Designing a minibinder against a RidA family protein

The target is a RidA family protein from Epibacterium ulvae: MKISRQQIVAYVSVRFSGGSSGEQTEAVLQIMKQALEGAGSSMEKVVKVTIYVTDAAHFGPVNEVYERYLSALYPVRSLIAVDAWPLPFDVEIDCIAEV

The starting minibinder is: VEVVIQVDGKYKIRIIAEPVRTRDGKLRLQITVEIEEFDEDGEPIREAERTIVVSRDEVPKVERFLREILAEFNDPDAERLLAVALAAIRLLLQ

The predicted pose of the binder on its target:
Amino acid sequence: MKISRQQIVAYVSVRFSGGSSGEQTEAVLQIMKQALEGAGSSMEKVVKVTIYVTDAAHFGPVNEVYERYLSALYPVRSLIAVDAWPLPFDVEIDCIAEV
Amino acid sequence: VEVVIQVDGKYKIRIIAEPVRTRDGKLRLQITVEIEEFDEDGEPIREAERTIVVSRDEVPKVERFLREILAEFNDPDAERLLAVALAAIRLLLQ
Repeated sequence: MKISRQQIVAYVSVRFSGGSSGEQTEAVLQIMKQALEGAGSSMEKVVKVTIYVTDAAHFGPVNEVYERYLSALYPVRSLIAVDAWPLPFDVEIDCIAEV
Repeated sequence: VEVVIQVDGKYKIRIIAEPVRTRDGKLRLQITVEIEEFDEDGEPIREAERTIVVSRDEVPKVERFLREILAEFNDPDAERLLAVALAAIRLLLQ
């Protein structure tokens, strides 16, 4: 029996580079919002968010922008600094949302 | 910039947008859209990949480009897929 087939979820991943980390976060969240709505979901249906940054110094600016979009919605959040190898982004935000 | 969207495993949409400088010296946006459709067992049954180069003021060209790609899928939800792709691209063209 395929239980997950009756519970539809959307996965959205957005990577962005260029500009300040705050500007990148703003762009990522705007794109994520539009993508969720286009897929039949919404920011209010987000159940989990994972944020990757390339330097822990970005946590503050990223968090400040994130709170304007999602703090009132209270999804589960992980915030992860990655430092070992070159990655093709400065900020990436992934989410899982119910449809 | 890269956007990946997957809903219920049926479609995976990947949008890659990169700035390019064309021979006329103008800064433009190269947009590649990859769409892959899967069956209920998770096997791919159709895919399309197309690339266009546009300027910021050429949103109608991007919309036609997306509609042509989506026509290959013959999906009653094609407008939803178009809306997702177009919304992401409009933000990138700002």

Every structure described here, and every gain, loss or tie, is computed rather than measured.

1. Problem: In the binder's first strand, V4 makes a backbone hydrogen bond with target S13, and I5 rests against target A35. What does V4→I + I5→D do? Solution: The candidate is a much poorer predicted binder, with no reliable placement on the target. The likelier cause is D5, which brings a charge into a nonpolar contact. The starting design remains the parent, the best design so far, from which the next candidate is made.

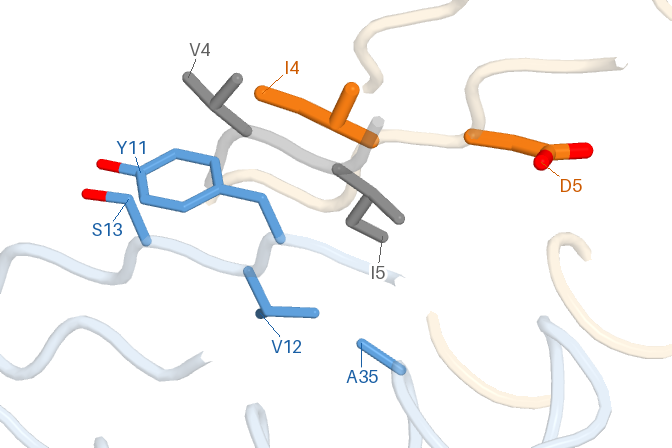
V4→I + I5→D overlaid on the parent's pose near target Y11, S13 and A35, with old side chains gray, new ones orange and target residues blue. These views use one predicted model apiece and draw its polar contacts as dashes; the text counts only contacts that most of the models share.

2. Problem: Binder V1 touches target F16, while V84, in the binder's second helix, lies against target G38 and A39. How does V1→D + V84→H fare? Solution: The pair is predicted to be very damaging, and no clear binding mode emerges. Aspartate may suit the aromatic ring poorly, or histidine may crowd the target helix.

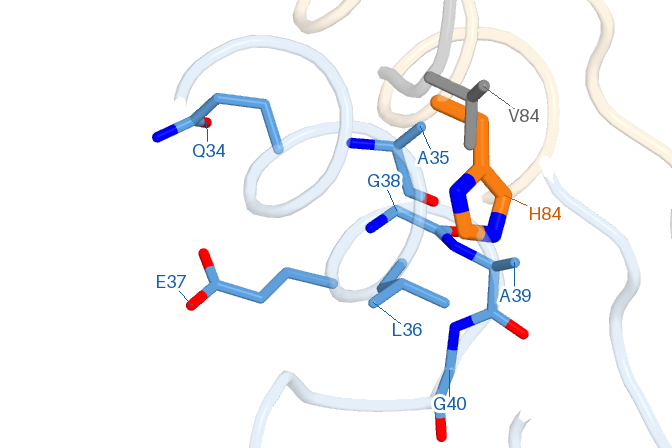
V84→H overlaid on the parent's pose, beside target Q34 through G40.

3. Problem: Binder V3 contacts target V14 and I31, and binder R80 meets target A39. What follows from V3→D + R80→N? Solution: This candidate is predicted to bind far more weakly. Its position is uncertain, but burying a carboxylate between hydrophobic side chains is a plausible penalty. Shortening residue 80 may also contribute.

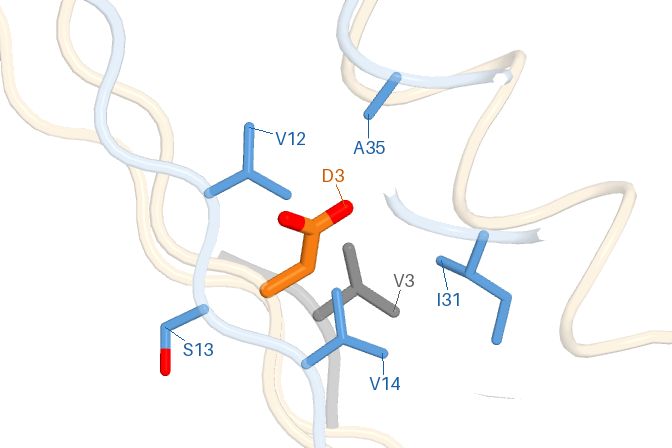
V3→D with target V12, S13, V14, I31 and A35.

4. Problem: Binder V7 only grazes target I8, V9 and A39, while binder L91 lies against target Q30, I31 and Q34. Does V7→L + L91→Q help or hurt? Solution: The result is a better predicted binder and becomes the parent. L7 reaches target A10, Q91 keeps the leucine's neighbors, and binder L92 now meets target I31. The longer residue 7 may fill space better, and an amide may suit the target's glutamines, but neither change can take sole credit.

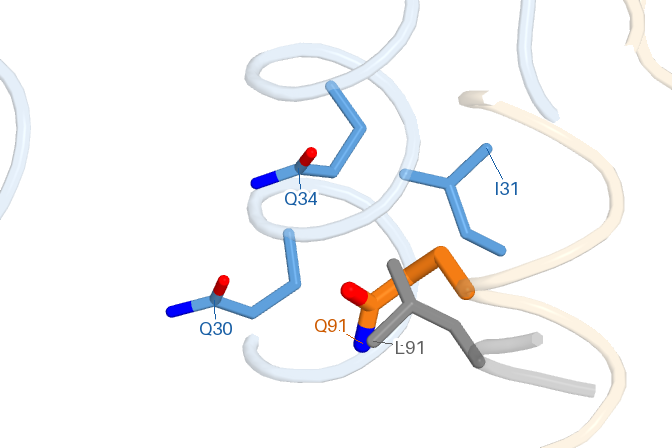
L91→Q with target Q30, I31 and Q34.

5. Problem: A88, in the binder's second helix, just brushes target A35. What is the effect of A88→T? Solution: The change is predicted to be advantageous and is carried forward. T88 lightly touches both I31 and A35 of the target. It may fill a small gap, though such faint contacts explain little.

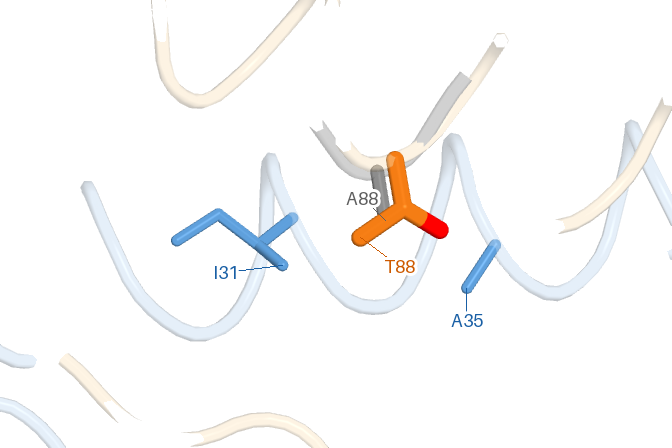
A88→T with target I31 and A35.

6. Problem: Binder E2 forms a backbone hydrogen bond and a salt bridge with target R15, and binder L92 leans on target I31. What happens with E2→N + L92→Q? Solution: Predicted binding is much weaker. N2 keeps the backbone bond and touches R15, but the salt bridge is gone. Q92 only skims target F16 and I31, and binder Q91 loses its packing against target Q30. Either the lost charge pair or the looser helix contact could be responsible.

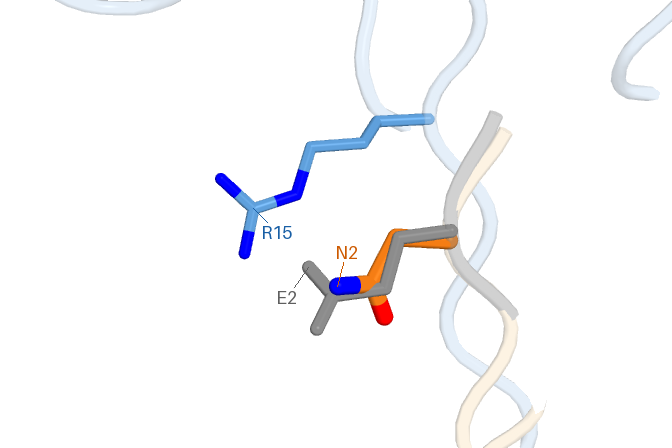
E2→N beside target R15.

7. Problem: What if E2→Q alone removes the charge that pairs with target R15? Solution: It is predicted to be tolerated, with no real gain, so the parent keeps E2. The backbone bond survives without the salt bridge. The bridge therefore seems dispensable, which points to L92→Q as the previous candidate's trouble, although asparagine need not behave like glutamine.

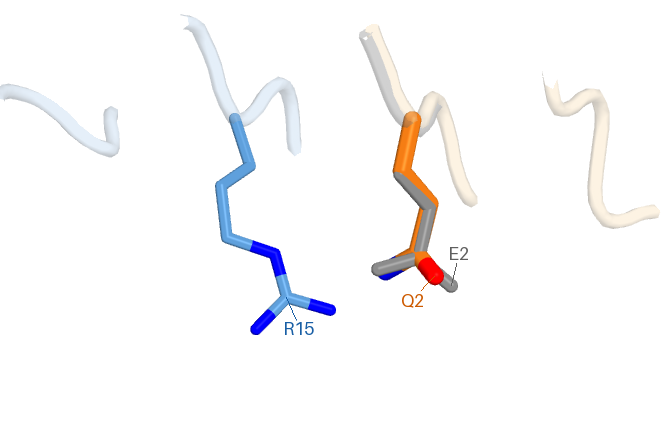
E2→Q beside target R15.

8. Problem: Binder V3 sits against target V14 and I31, while binder Q6 touches target Y11 and bonds to its backbone. How does V3→K + Q6→W compare with the parent? Solution: It is a far poorer predicted binder and cannot be placed with confidence. Charges of both signs at position 3 have now accompanied large losses, suggesting a need for a nonpolar residue, though the tryptophan may share the blame.

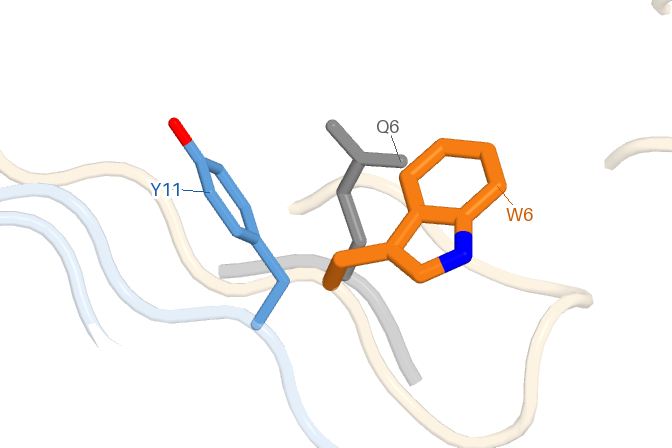
Q6→W overlaid on the parent's pose, beside target Y11.

9. Problem: Binder T88 brushes target I31 and A35, and binder Q91 contacts target Q30, I31 and Q34. What comes of T88→Y + Q91→L? Solution: Together they are predicted to be severely damaging, leaving no dependable model of the complex. Leucine already fits at 91 in the starting design, so the stronger suspect is tyrosine, probably too large for the space between the helices.

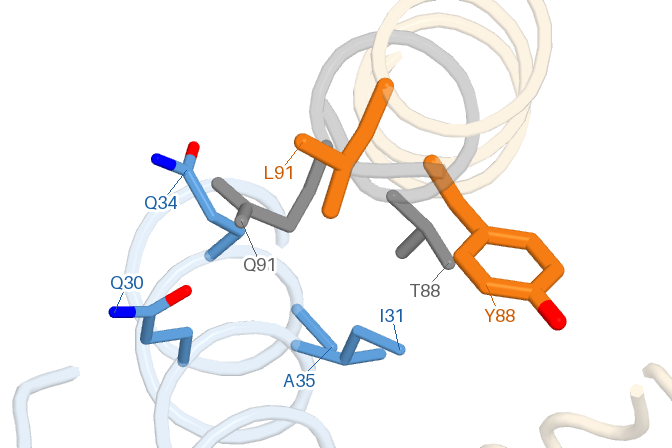
T88→Y + Q91→L with target Q30, I31, Q34 and A35.

10. Problem: Binder Q6 lies alongside target Y11, backbone bonded to backbone. Does shortening it with Q6→N matter? Solution: Predicted binding is about the same, and the parent stands. N6 retains both the bond and the packing, presumably because neither requires the extra length.

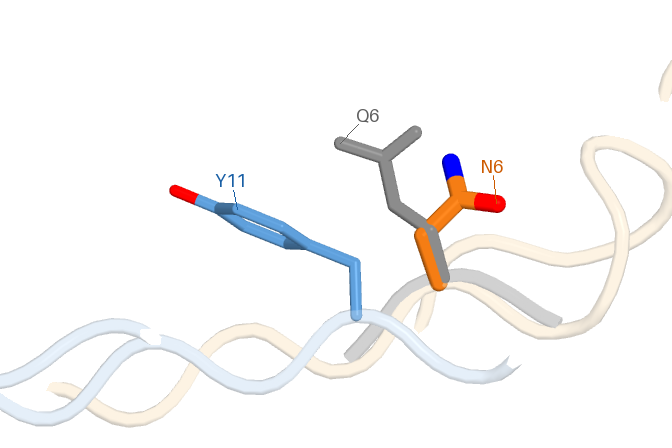
Q6→N beside target Y11.

11. Problem: Binder D8, in a loop, touches target I8 and makes a backbone bond with target V9, and binder Q6 pairs with target Y11. Where does Q6→Y + D8→W lead? Solution: The two aromatics are predicted to be tolerated, but are not adopted. Y6 preserves the Y11 contacts. W8 gives up the backbone bond and only grazes target Q6, Q7, V9, A39 and V99, while binder I5 loses its packing on target A35. The contacts do not explain why these losses cost so little.

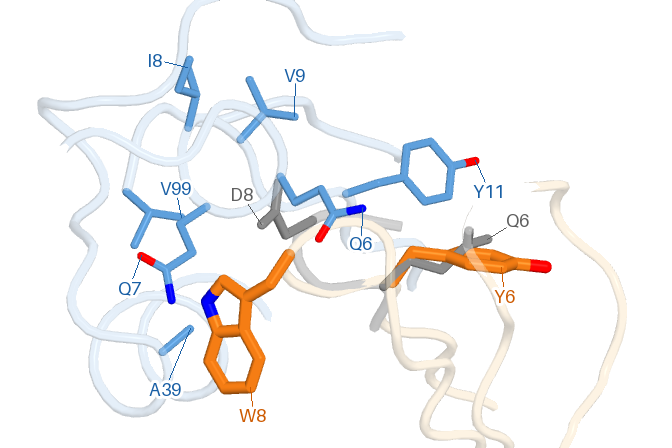
Q6→Y + D8→W with the target's Q6, Q7, I8, V9, Y11, A39 and V99.

12. Problem: With binder D8 at target I8 and V9, and binder Q91 at target Q30, I31 and Q34, what does D8→L + Q91→E bring? Solution: The candidate is predicted to bind more weakly. L8 keeps the backbone bond but packs against target V9 instead of I8, and E91 keeps the same neighbors. The shifted loop contact or a charge beside target I31 might account for the loss.

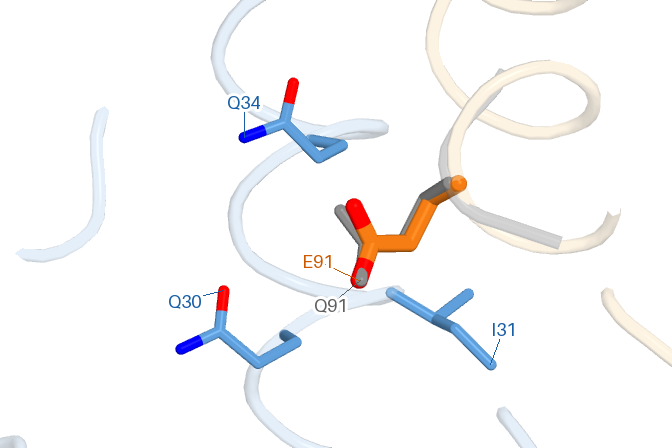
Q91→E with target Q30, I31 and Q34.

13. Problem: Q6→H puts a small ring on the binder residue paired with target Y11. How does the design respond? Solution: The change is predicted to be neutral and is not kept. H6 holds the same backbone bond and packing, suggesting that strand pairing matters more here than side-chain identity.

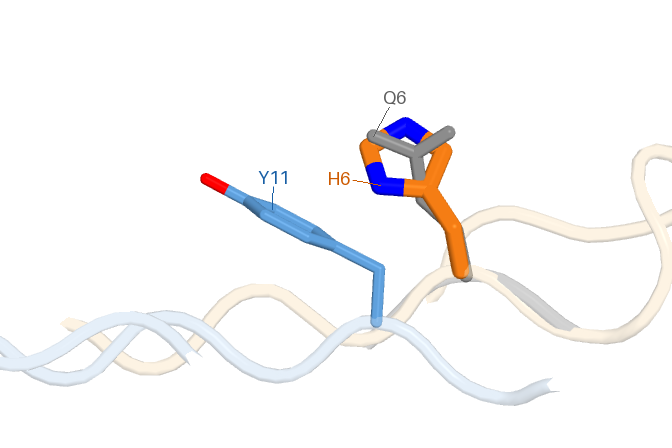
Q6→H beside target Y11.

14. Problem: What does D8→I do by itself, where the binder's aspartate meets target I8 and V9? Solution: It gives a poorer predicted binder. Like leucine, the isoleucine keeps the backbone bond and moves its packing to target V9. Aspartate may suit the loop's shape better, but the tolerated candidate carrying W8 argues against a strict need for it.

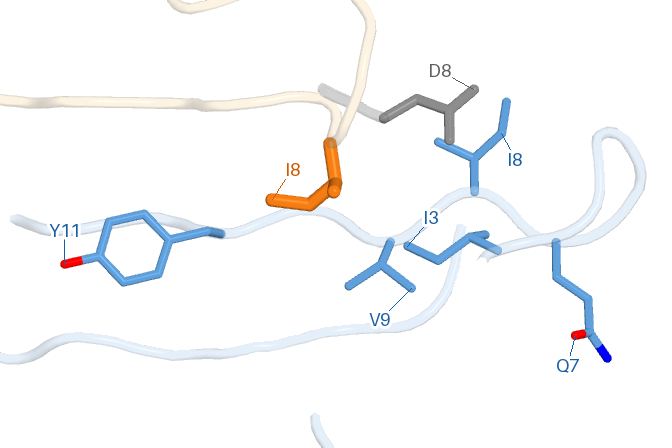
D8→I with target I3, Q7, I8, V9 and Y11.

15. Problem: Binder L7 rests on target A10, and binder V84 on target G38 and A39. What is the verdict on L7→A + V84→R? Solution: This pair is predicted to be highly damaging. The binder adopts a different pose, with A7 against target Q6 and R84 hydrogen bonded to the backbone of target A39. Lost packing at 7 and extra bulk at 84 could each disturb the original fit.

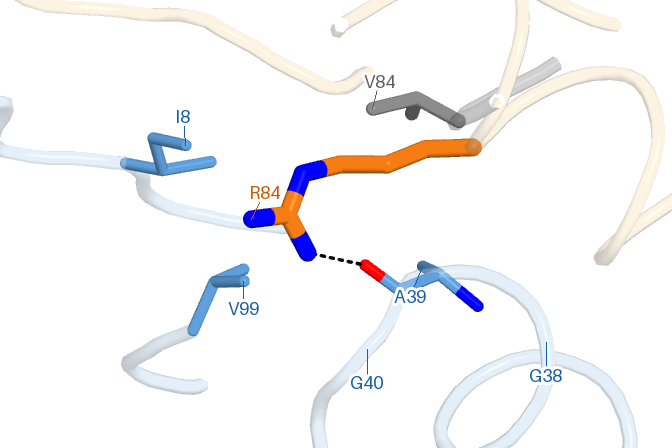
V84→R, with the parent overlaid on the candidate, near target I8, G38, A39, G40 and V99.

16. Problem: Binder L7 and D8 together cover target I8, V9 and A10. How does L7→Q + D8→V turn out? Solution: Much weaker binding is predicted, with no trustworthy pose. Glutamine may forfeit a hydrophobic contact, and valine may share the drawback of isoleucine at 8.

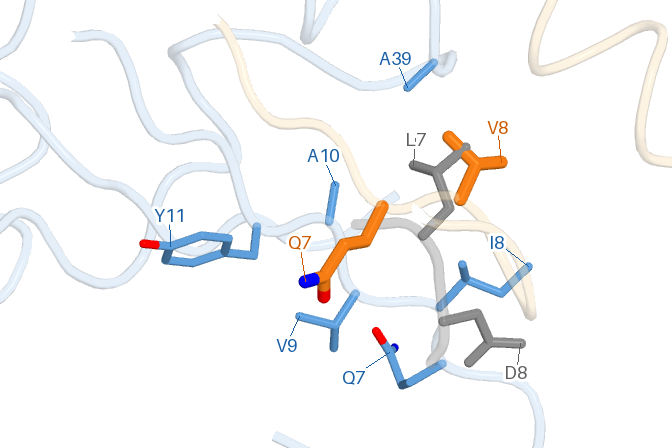
L7→Q + D8→V overlaid on the parent's pose, near target Q7 through Y11 and A39.

17. Problem: Binder V4 bonds to the backbone of target S13, and binder V84 touches target G38 and A39. What results from V4→I + V84→S? Solution: The candidate is predicted to bind more tightly and becomes the parent. I4 keeps the bond and adds contact with target Y11, while S84 stays against target A39 and hydrogen bonds to the backbone of target A35. Binder R80 gains packing on target A39 and V99, though binder I5 loses target V12. Either the longer isoleucine or serine's small hydroxyl may drive the gain. The result also supports I5→D as the first candidate's main fault.

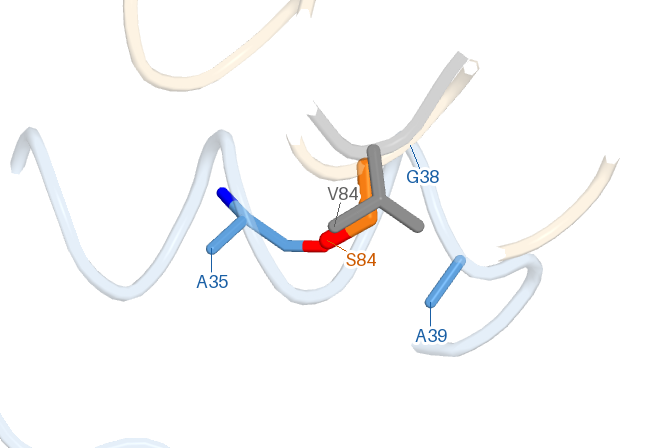
V84→S with target A35, G38 and A39.

18. Problem: In this parent, binder Q6 still pairs with target Y11. What does a positive charge, Q6→K, do? Solution: Lysine is predicted to be tolerated, and the parent stays. K6 keeps the backbone bond and packing, although binder I4 loses its own contact with Y11. Again the backbone seems to do the main work at position 6.

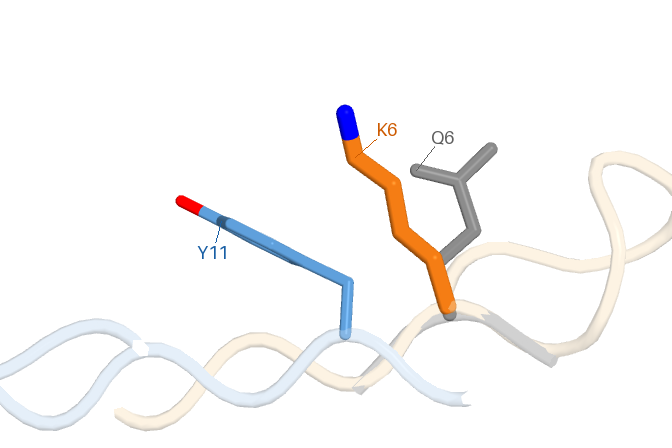
Q6→K beside target Y11.

The best design is candidate 17, a far better predicted binder than the start, with a confidently modelled interface. It carries V4→I + V7→L + V84→S + A88→T + L91→Q: VEVIIQLDGKYKIRIIAEPVRTRDGKLRLQITVEIEEFDEDGEPIREAERTIVVSRDEVPKVERFLREILAEFNDPDAERLLASALATIRQLLQ

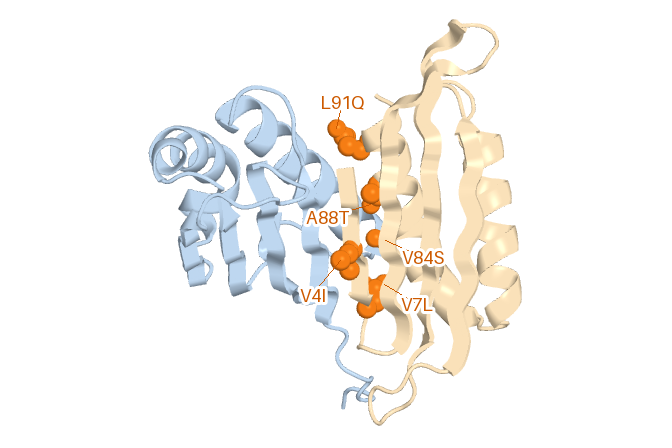
The final complex, with the target pale blue, the binder pale orange and side chains that differ from the start as orange spheres.

The predictions favor a binder strand that pairs, through the backbones of positions 2, 4, 6 and 8, with target R15, S13, Y11 and V9. Nonpolar binder side chains support it: V1 on target F16, V3 on V14, I4 on Y11, I5 on A35, and L7 on A10 and A39. Position 2 can do without its charge, position 6 accepts varied side chains, and position 8 does better with aspartate than with isoleucine.

Along the binder's second helix, they favor small residues at 84 and 88, facing target A35, with neutral glutamine at 91 near target Q30 and Q34, leucine at 92 on target I31, and R80 against target A39 and V99. They disfavor charge at binder positions 1, 3 and 5, bulk at 84 and 88, and loss of leucine at 7 or 92, although each of these warnings is inferred from changes made in pairs.